Antibody Fv variants against an Aquificota ferredoxin fusion protein

The surface this antibody Fv covers combines loops, short strands and parts of helices, with exposed hydrophobic side chains lying among charged ones. It belongs to the extradiol dioxygenase small subunit and ferredoxin fusion protein from Aquificota, and the sequence shown may be one domain of it. Nothing here is measured: structures and outcomes alike are computed predictions.

Target sequence: MVKLKVVVDRTLCEGIGVCVPEAPKYLILDKRHKAVILEPGKDKEKLFQEVAEKKRQEVVLELSDDESEDMFRAAEACPVKAIFIYDPDTGEQLYP

Starting design: VH: QVQLQESGPGLVKPSQTLSLTCSFSGFSLSSSGYGVGWIRQPSGKGLEWLAYINFGDSTYYNPSLKSRLTISKDTSKNQVSLKITSVTAADTAVYFCARVHSTYFEYWGQGTLVTVSS VL: DIQMTQSTSSLSASVGDRVTITCRASQRDPVHVAWYQQKPGKAVKLLIYYDDMLESGVPSRFSGSGSGTDYTLTISSLQQEDFATYFCQQYYKGSWTFGQGTKLEIK

In silico complex, binder last:
């Protein structure tokens, strides 16, 4: 298991949606066409309400090695670079 | 308005290559974040996804058909093409193209019938 | 590999009935199920995406639900125009897979 802090900048996100097919377990678009990071076990409708007016969403996720690779691919797929990845323990920016 | 239309040969002989074109309007594959997928349906049967291409040149193929499929795009013409080599009667179907956003097929063409017959 | 199973191939119901069409995914994680309507002579129409999100312009009598492997499309009060074939679909890692279809016939 790998811990990553994933950040979606909702002001940069244009709702392009190409990140979702790369990491579909953790990324979905809300009704405003912004990427939202899914938290395991959290109700999707409640999550959308919580992030609706925020400029950014940050979530620390525990991922398998494959899921970690999917998340990096999702961030790399975004042409406006709205997805950031950090090491939650050191604060090091891992993507971009 | 998003619209897609398939065109194809109608009739193809066994062992030939089937070439299909999807012409679309109301969006672009040059910078839009969308994709186009191909789906087919034999008469009286279900839907089978064939291939996908997106604005960023990512391509996916149905694994059971991958060796016979080639998808390509011409972004200046708003066209996506699919080739299927070495066709048999099993390739007789209605062929659809559809716009893909995220993980689903938003808008579909009307379909074009292709019959593989001697 | 990944399969979507619609075990009911046809279903008869009357106008006004509540109808439920079911779909089972062979894979539990992560399934983003969509539902489509197909009528003869018309383009296929997206109804539901992301398991339970209603596509714009689709009547509110349509709803989707489900989690894990079991997914349903519900029509709360069947109308004459709902006579069609319905397909579920999942996406997994670069692959799209459809159910076999359920033909809804009006008695």
């Amino acid at each position: 298991m790998v811990k990553l802090k994933v950040v979606v900048d909702r002001t940069l996100c244009e709702g392009i949606g190409v990140c979702v097919p790369e990491a579909p377990k953790y990324l979905i678009l809300d009704k405003r066409h912004k990427a939202v990071i899914l938290e395991p076990g959290k109700d999707k409708e409640k999550l959308f309400q919580e992030v609706a007016e925020k400029k950014r969403q940050e979530v620390v996720l525990e991922l398998s090695d494959d899921e970690s690779e999917d998340m990096f691919r999702a961030a790399e797929a975004c042409p406006v670079k709205a997805i950031f990845i950090y090491d939650p323990d050191t604060g090091e920016q891992l993507y971009p | 308005q998003v619209q897609l239309q398939e065109s194809g040969p109608g009739l193809v002989k066994p062992s030939q290559t089937l070439s299909l074109t999807c012409s679309f309007s109301g969006f672009s594959l040059s910078s839009s974040g969308y994709g186009v997928g191909w789906i087919r349906q034999p008469s009286g049967k279900g839907l089978e996804w064939l291939a996908y291409i997106n604005f960023g040149d990512s391509t996916y193929y149905n694994p059971s058909l991958k060796s016979r499929l080639t998808i390509s795009k011409d972004t200046s013409k708003n066209q996506v093409s699919l080739k299927i080599t070495s066709v048999t009667a099993a390739d007789t179907a209605v062929y659809f193209c559809a716009r893909v956003h995220s993980t689903y097929f938003e808008y579909w063409g009307q379909g074009t019938l292709v019959t593989v017959s001697s | 590999d990944i399969q979507m199973t619609q075990s009911t191939s046809s279903l008869s119901a009357s106008v006004g009935d509540r109808v439920t069409i079911t779909c089972r995914a062979s894979q539990r994680d992560p399934v983003h199920v969509a539902w489509y309507q197909q009528k003869p002579g018309k383009a296929v129409k997206l109804l539901i995406y992301y398991d339970d999100m209603l596509e714009s312009g689709v009547p509110s009598r349509f709803s989707g639900s489900g989690s894990g492997t079991d997914y349903t499309l519900t029509i709360s009060s069947l109308q004459q125009e709902d006579f069609a074939t319905y397909f579920c679909q999942q996406y997994y890692k670069g692959s799209w897979t459809f159910g076999q279809g359920t033909k809804l016939e009006i008695k």

Numbering is sequential along each chain and follows no antibody scheme. Binder residues are marked heavy or light. Each mutant is made from, and compared with, the best design so far, initially the starting design.

The heavy His101Leu/light Tyr50Ala mutant is predicted to lose much of its affinity. Beforehand, heavy His101 in CDR-H3 grazes target Leu29, and light Tyr50 in CDR-L2 rests against target Ile28. The mutant cannot be placed reliably on the target, so its contacts are unknown, but alanine probably covers isoleucine poorly compared with an aromatic ring.

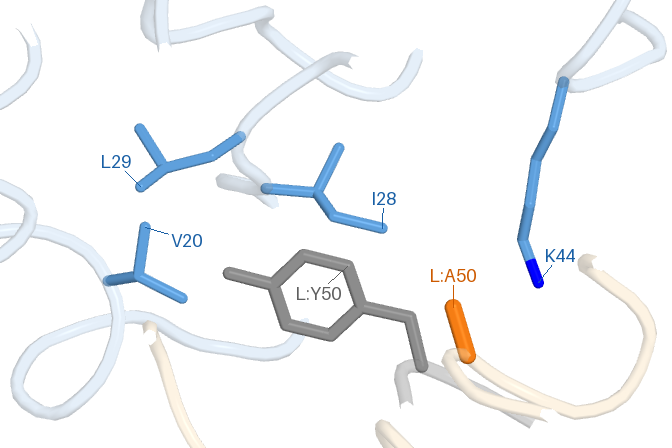
Light Tyr50Ala, with the old side chain gray, the new one orange, and target residues including Ile28 and Lys44 blue. Here and below, any dashes link polar atoms that lie close in one sampled model; some don't hold up in repeat predictions, and the text doesn't count them.

For light Pro30Gln/light Lys93Asn, the computed verdict is a severely impaired binder. Light Pro30 in CDR-L1 lies against target Pro24 and Lys25, while light Lys93 in CDR-L3 just reaches target Asp70. No dependable pose emerges afterwards, perhaps because the proline helps shape its loop.

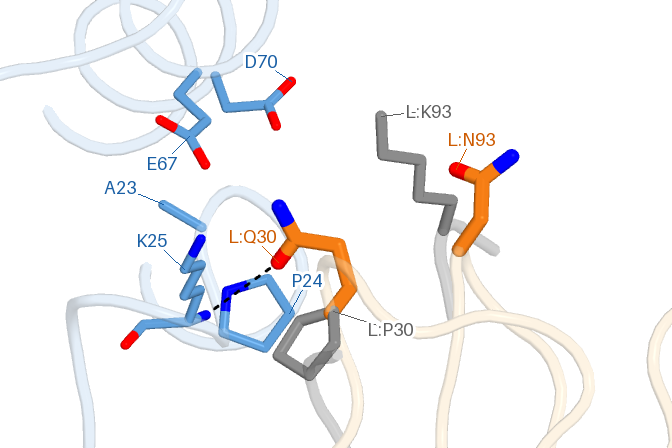
Light Pro30Gln/light Lys93Asn with target Pro24, Lys25 and Asp70.

The modelled consequence of heavy Ser102Tyr/light Asp52Tyr is a large loss in binding. Heavy Ser102 in CDR-H3 skims target Val20 and Pro21, and light Asp52 in CDR-L2 forms a salt bridge with target Lys44. The tyrosines add bulk and remove that negative charge, though where they settle is unclear.

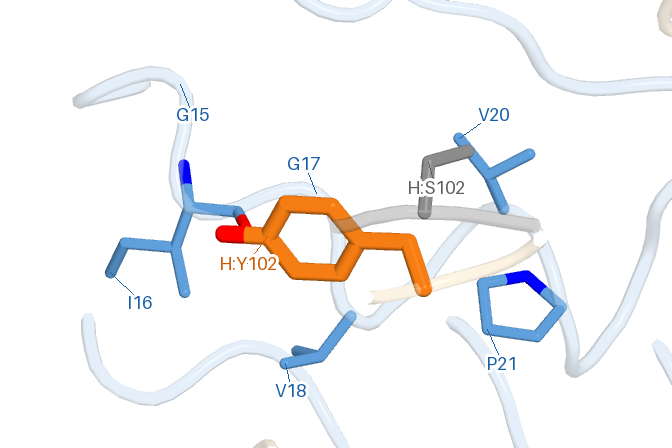
Heavy Ser102Tyr beside target Val18, Val20 and Pro21.

Heavy Gly33Ser/heavy Tyr60Lys reads as a loss in predicted affinity. Heavy Gly33 in CDR-H1 brushes target Ile16 and Val18, and heavy Tyr60 in CDR-H2 brushes target Glu22. With no trustworthy pose for the mutant, such faint contacts do not explain the result.

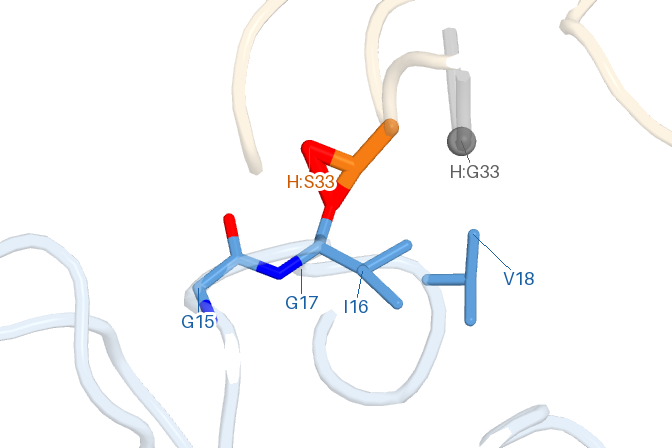
Heavy Gly33Ser beside target Ile16 and Val18.

For heavy His101Trp/light Pro30Trp, binding is expected to deteriorate. Large indole rings replace the histidine near target Leu29 and the proline against target Pro24 and Lys25. Either might be hard to accommodate, but the new complex is too uncertain to show it.

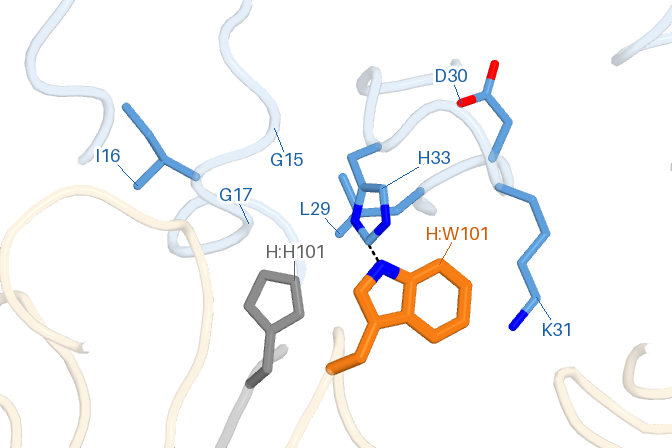
Heavy His101Trp with target Leu29, Asp30 and His33.

Heavy Gly33Val/light Pro30Glu, set against the best design so far, is a far weaker binder in the prediction. Valine restricts a flexible backbone near target Ile16, and glutamate removes the ring that meets target Pro24. The pose is unresolved, and any attraction to target Lys25 seems insufficient to compensate.

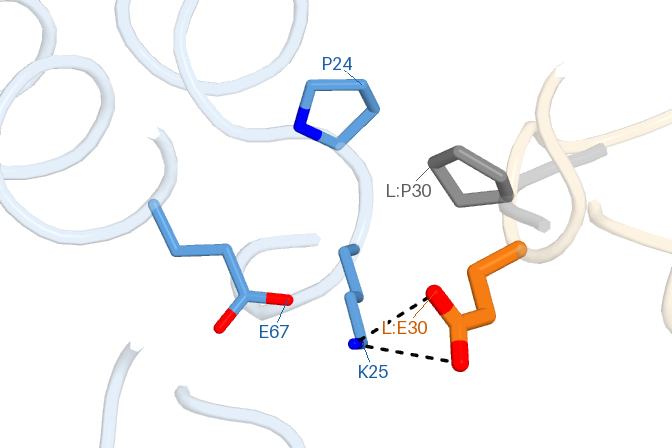
Light Pro30Glu with target Pro24, Lys25 and Glu67.

The heavy Ser102Tyr/light Pro30Glu mutant loses a great deal of predicted affinity. It gives up both the small side chain near target Val20 and the proline against target Pro24, and has no well-defined placement. Each mutation also appears in an earlier large loss, but never alone.

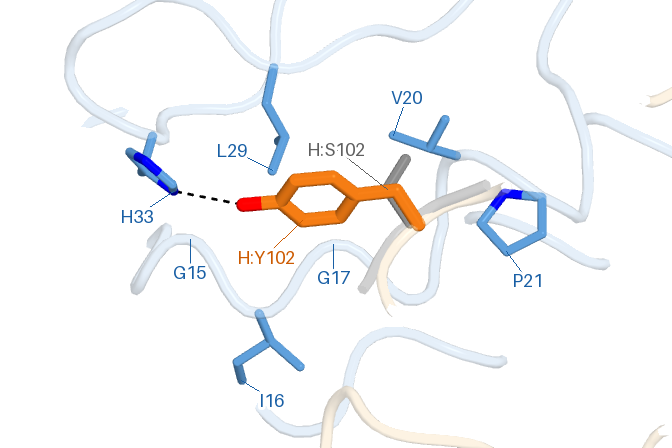
Heavy Ser102Tyr with target Val20, Pro21 and Leu29.

For heavy Gly33Ser/heavy Thr103Asp, the prediction is an impaired binder. Heavy Thr103 in CDR-H3 lightly contacts target Val20 and Pro21. A carboxylate may suit that nonpolar patch badly, although the new geometry is uncertain and the serine could contribute too.

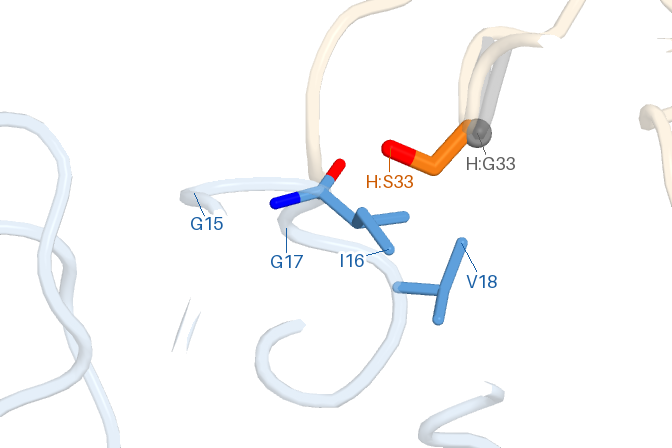
Heavy Gly33Ser near target Ile16 and Val18, with the mutant laid onto the earlier design's pose.

The computed effect of light Asp29Tyr/light Tyr50Met on complex formation is a loss. Light Asp29 in CDR-L1 makes a salt bridge with target Lys25, which tyrosine cannot do. Methionine is hydrophobic but lacks the flat ring that covers target Ile28. Neither new side chain can be located with confidence.

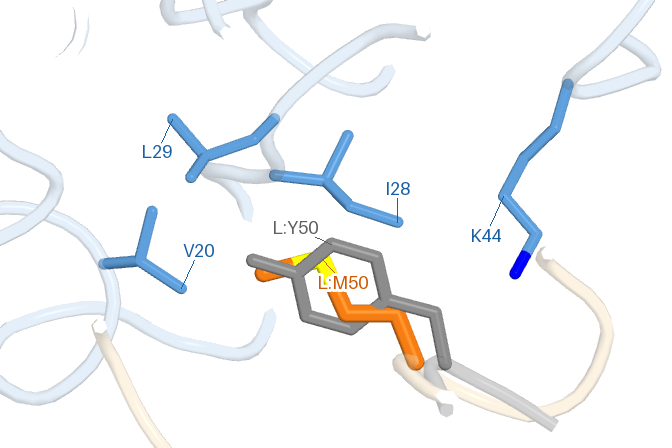
Light Tyr50Met with target Ile28, Leu29 and Lys44.

Heavy Gly33Ser/light Pro30Thr comes out as a loss in modelled affinity, with no settled pose. Threonine is close to proline in size, so the ring itself may matter beside target Pro24 and Lys25. However, every mutant carrying this serine near target Ile16 also loses ground.

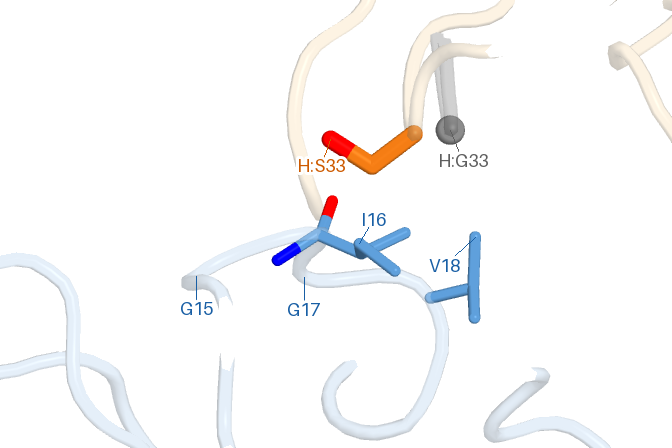
Heavy Gly33Ser, superimposed on the earlier design's pose, beside target Gly15 through Val18.

For heavy Gly33Arg/heavy Phe55Tyr, predicted binding persists about unchanged. Heavy Arg33 leans on target His33, while heavy position 55 in CDR-H2 loses its hold on target Ile16 and Val18. Elsewhere, target Lys31 gains a hydrogen bond from heavy Tyr104 and a salt bridge from heavy Glu106, but light Lys93 approaches the like charge of target Arg73. Gains and costs may cancel, and neither mutation is carried forward.

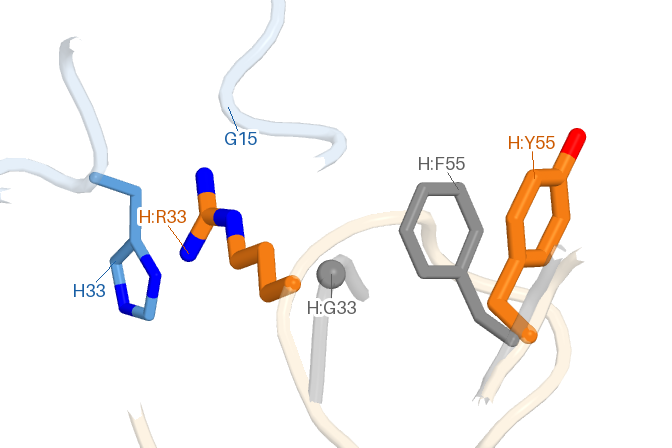
Heavy Gly33Arg/heavy Phe55Tyr with target Gly15 and His33, the old binder laid onto the new pose.

Heavy Gly33Phe/light Asp52Asn is modelled as a weaker binder than the best design so far. Asparagine keeps aspartate's shape without the charge that pairs with target Lys44, and phenylalanine adds bulk near target Ile16 and Val18. No reliable pose is available to help separate these effects.

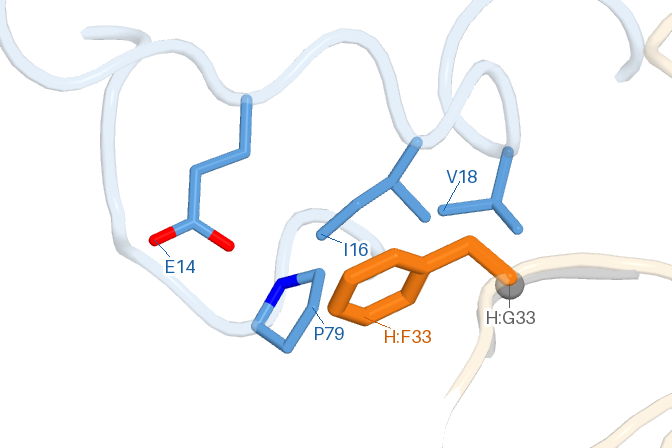
Heavy Gly33Phe, overlaid on the earlier design's pose, with target Glu14, Ile16 and Val18.

The light Asp29Gln/light His32Val mutant is predicted to lose affinity sharply. Light His32 in CDR-L1 hydrogen-bonds to the backbone of target Pro24 and nestles against that residue and target Ile28. Valine's side chain cannot make that bond, nor glutamine the salt bridge to target Lys25, which may be why no clear binding mode remains.

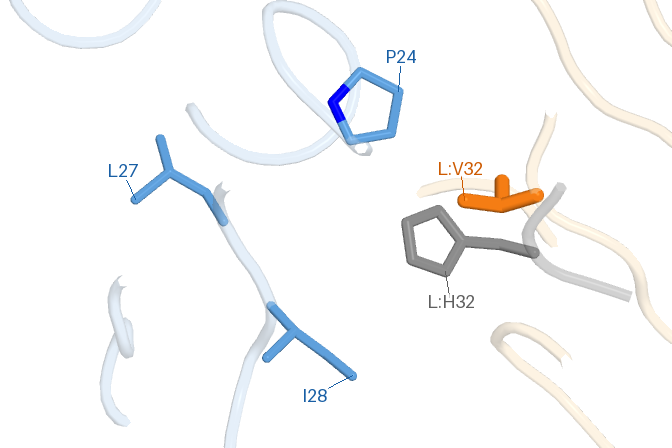
Light His32Val with target Pro24, Leu27 and Ile28.

For heavy Phe55Tyr/heavy Ser58Val, the computed verdict is a greatly improved binder. Heavy Tyr55 lies against target Gly15 and Ile16 and hydrogen-bonds to the backbone of target Glu14 and Ile16. Heavy Val58, where serine has no lasting contact, covers target Val18, previously met by the phenylalanine. Heavy Tyr104 and Glu106 again engage target Lys31. The tyrosine and those bonds bring no net gain alongside heavy Gly33Arg, so the hydrophobic valine pairing is a plausible contributor. Both mutations pass into the new best design so far.

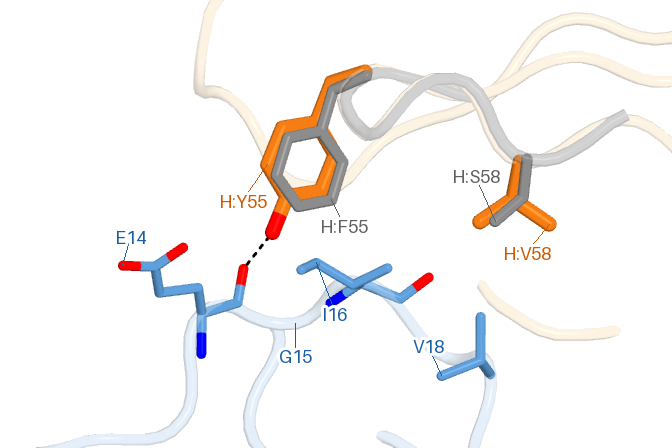
Heavy Phe55Tyr/heavy Ser58Val with target Glu14, Gly15, Ile16 and Val18, the old binder laid onto the new pose.

The predicted consequence of heavy Tyr55Phe/light Tyr92His is a gain in binding. The restored phenylalanine stays against target Gly15 and Ile16 without the backbone hydrogen bonds, suggesting that the hydroxyl is dispensable. Light position 92 in CDR-L3 has no persistent target contact before or after, so the contacts do not explain the gain. This mutant, retaining heavy Val58, becomes the best design so far.

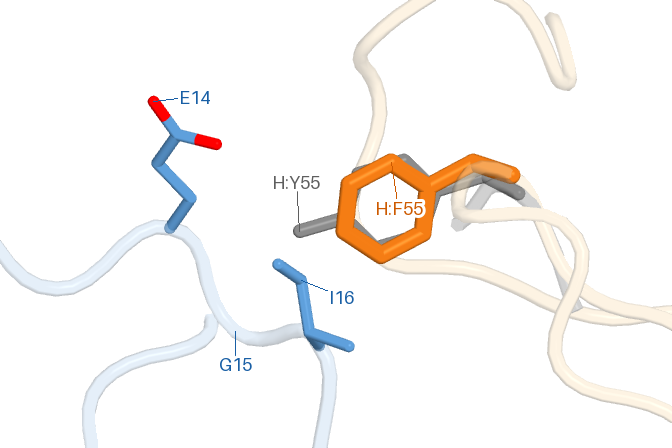
Heavy Tyr55Phe with target Glu14, Gly15 and Ile16.

Heavy His101Gln/light Asp52Gln reads as a large loss in expected affinity. In the best design so far, heavy His101 sits against target Leu29 and His33, hydrogen-bonding to the latter and to the backbone of target Asp30. Glutamine keeps only the bond to target His33. Light Gln52 trades the salt bridge with target Lys44 for a glancing contact with target Asp43. Light Pro30 also slips from target Lys25, and light Met53 from target Lys44, suggesting a wider loosening. Neither mutation is kept.

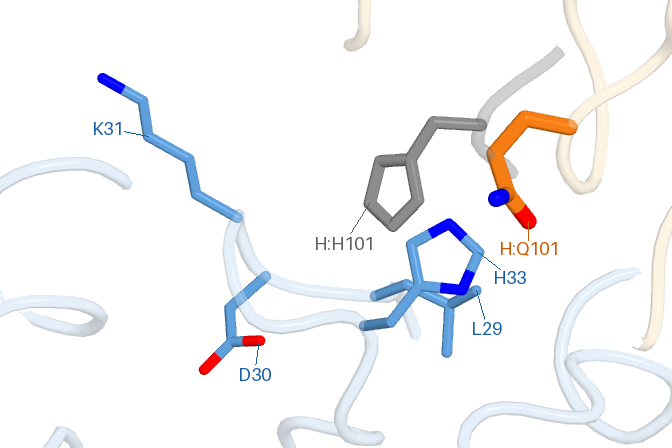
Heavy His101Gln with target Leu29, Asp30, Lys31 and His33.

The best design overall differs from the start by heavy Ser58Val/light Tyr92His. Its predicted binding is far better, and its interface is modelled with moderate confidence.

Final design: VH: QVQLQESGPGLVKPSQTLSLTCSFSGFSLSSSGYGVGWIRQPSGKGLEWLAYINFGDVTYYNPSLKSRLTISKDTSKNQVSLKITSVTAADTAVYFCARVHSTYFEYWGQGTLVTVSS VL: DIQMTQSTSSLSASVGDRVTITCRASQRDPVHVAWYQQKPGKAVKLLIYYDDMLESGVPSRFSGSGSGTDYTLTISSLQQEDFATYFCQQYHKGSWTFGQGTKLEIK

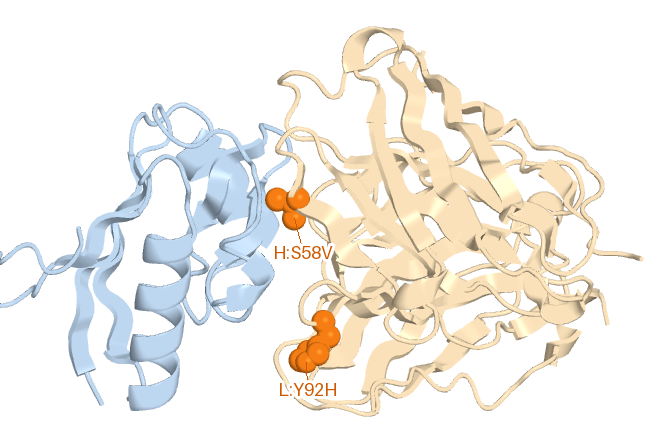
The whole final complex, target pale blue and binder pale orange, with heavy Ser58Val and light Tyr92His as orange spheres.

Against this target, the predictions favor nonpolar cover for the loop from target Gly15 to Val18, supplied by an aromatic ring at heavy 55 and valine at heavy 58. They favor histidine at heavy 101, combining ring contact and hydrogen bonds around target Leu29, Asp30 and His33. Rings also carry much of the light chain's interface: light Pro30 and His32 at target Pro24, light Tyr50 at target Ile28, and light Tyr91 at target Pro21, with light Met53 adding cover for target Phe48. Acidic side chains suit the lysines, light Asp52 pairing with target Lys44, and heavy Glu106 and light Glu55 with target Lys31.

Because the mutations come in pairs, each position's share remains an inference. With that caution, the predictions favor keeping those rings and avoiding loss of charge at light 29 or 52, bulk at heavy 102 and an acid at heavy 103. No replacement of heavy Gly33 comes with a predicted gain.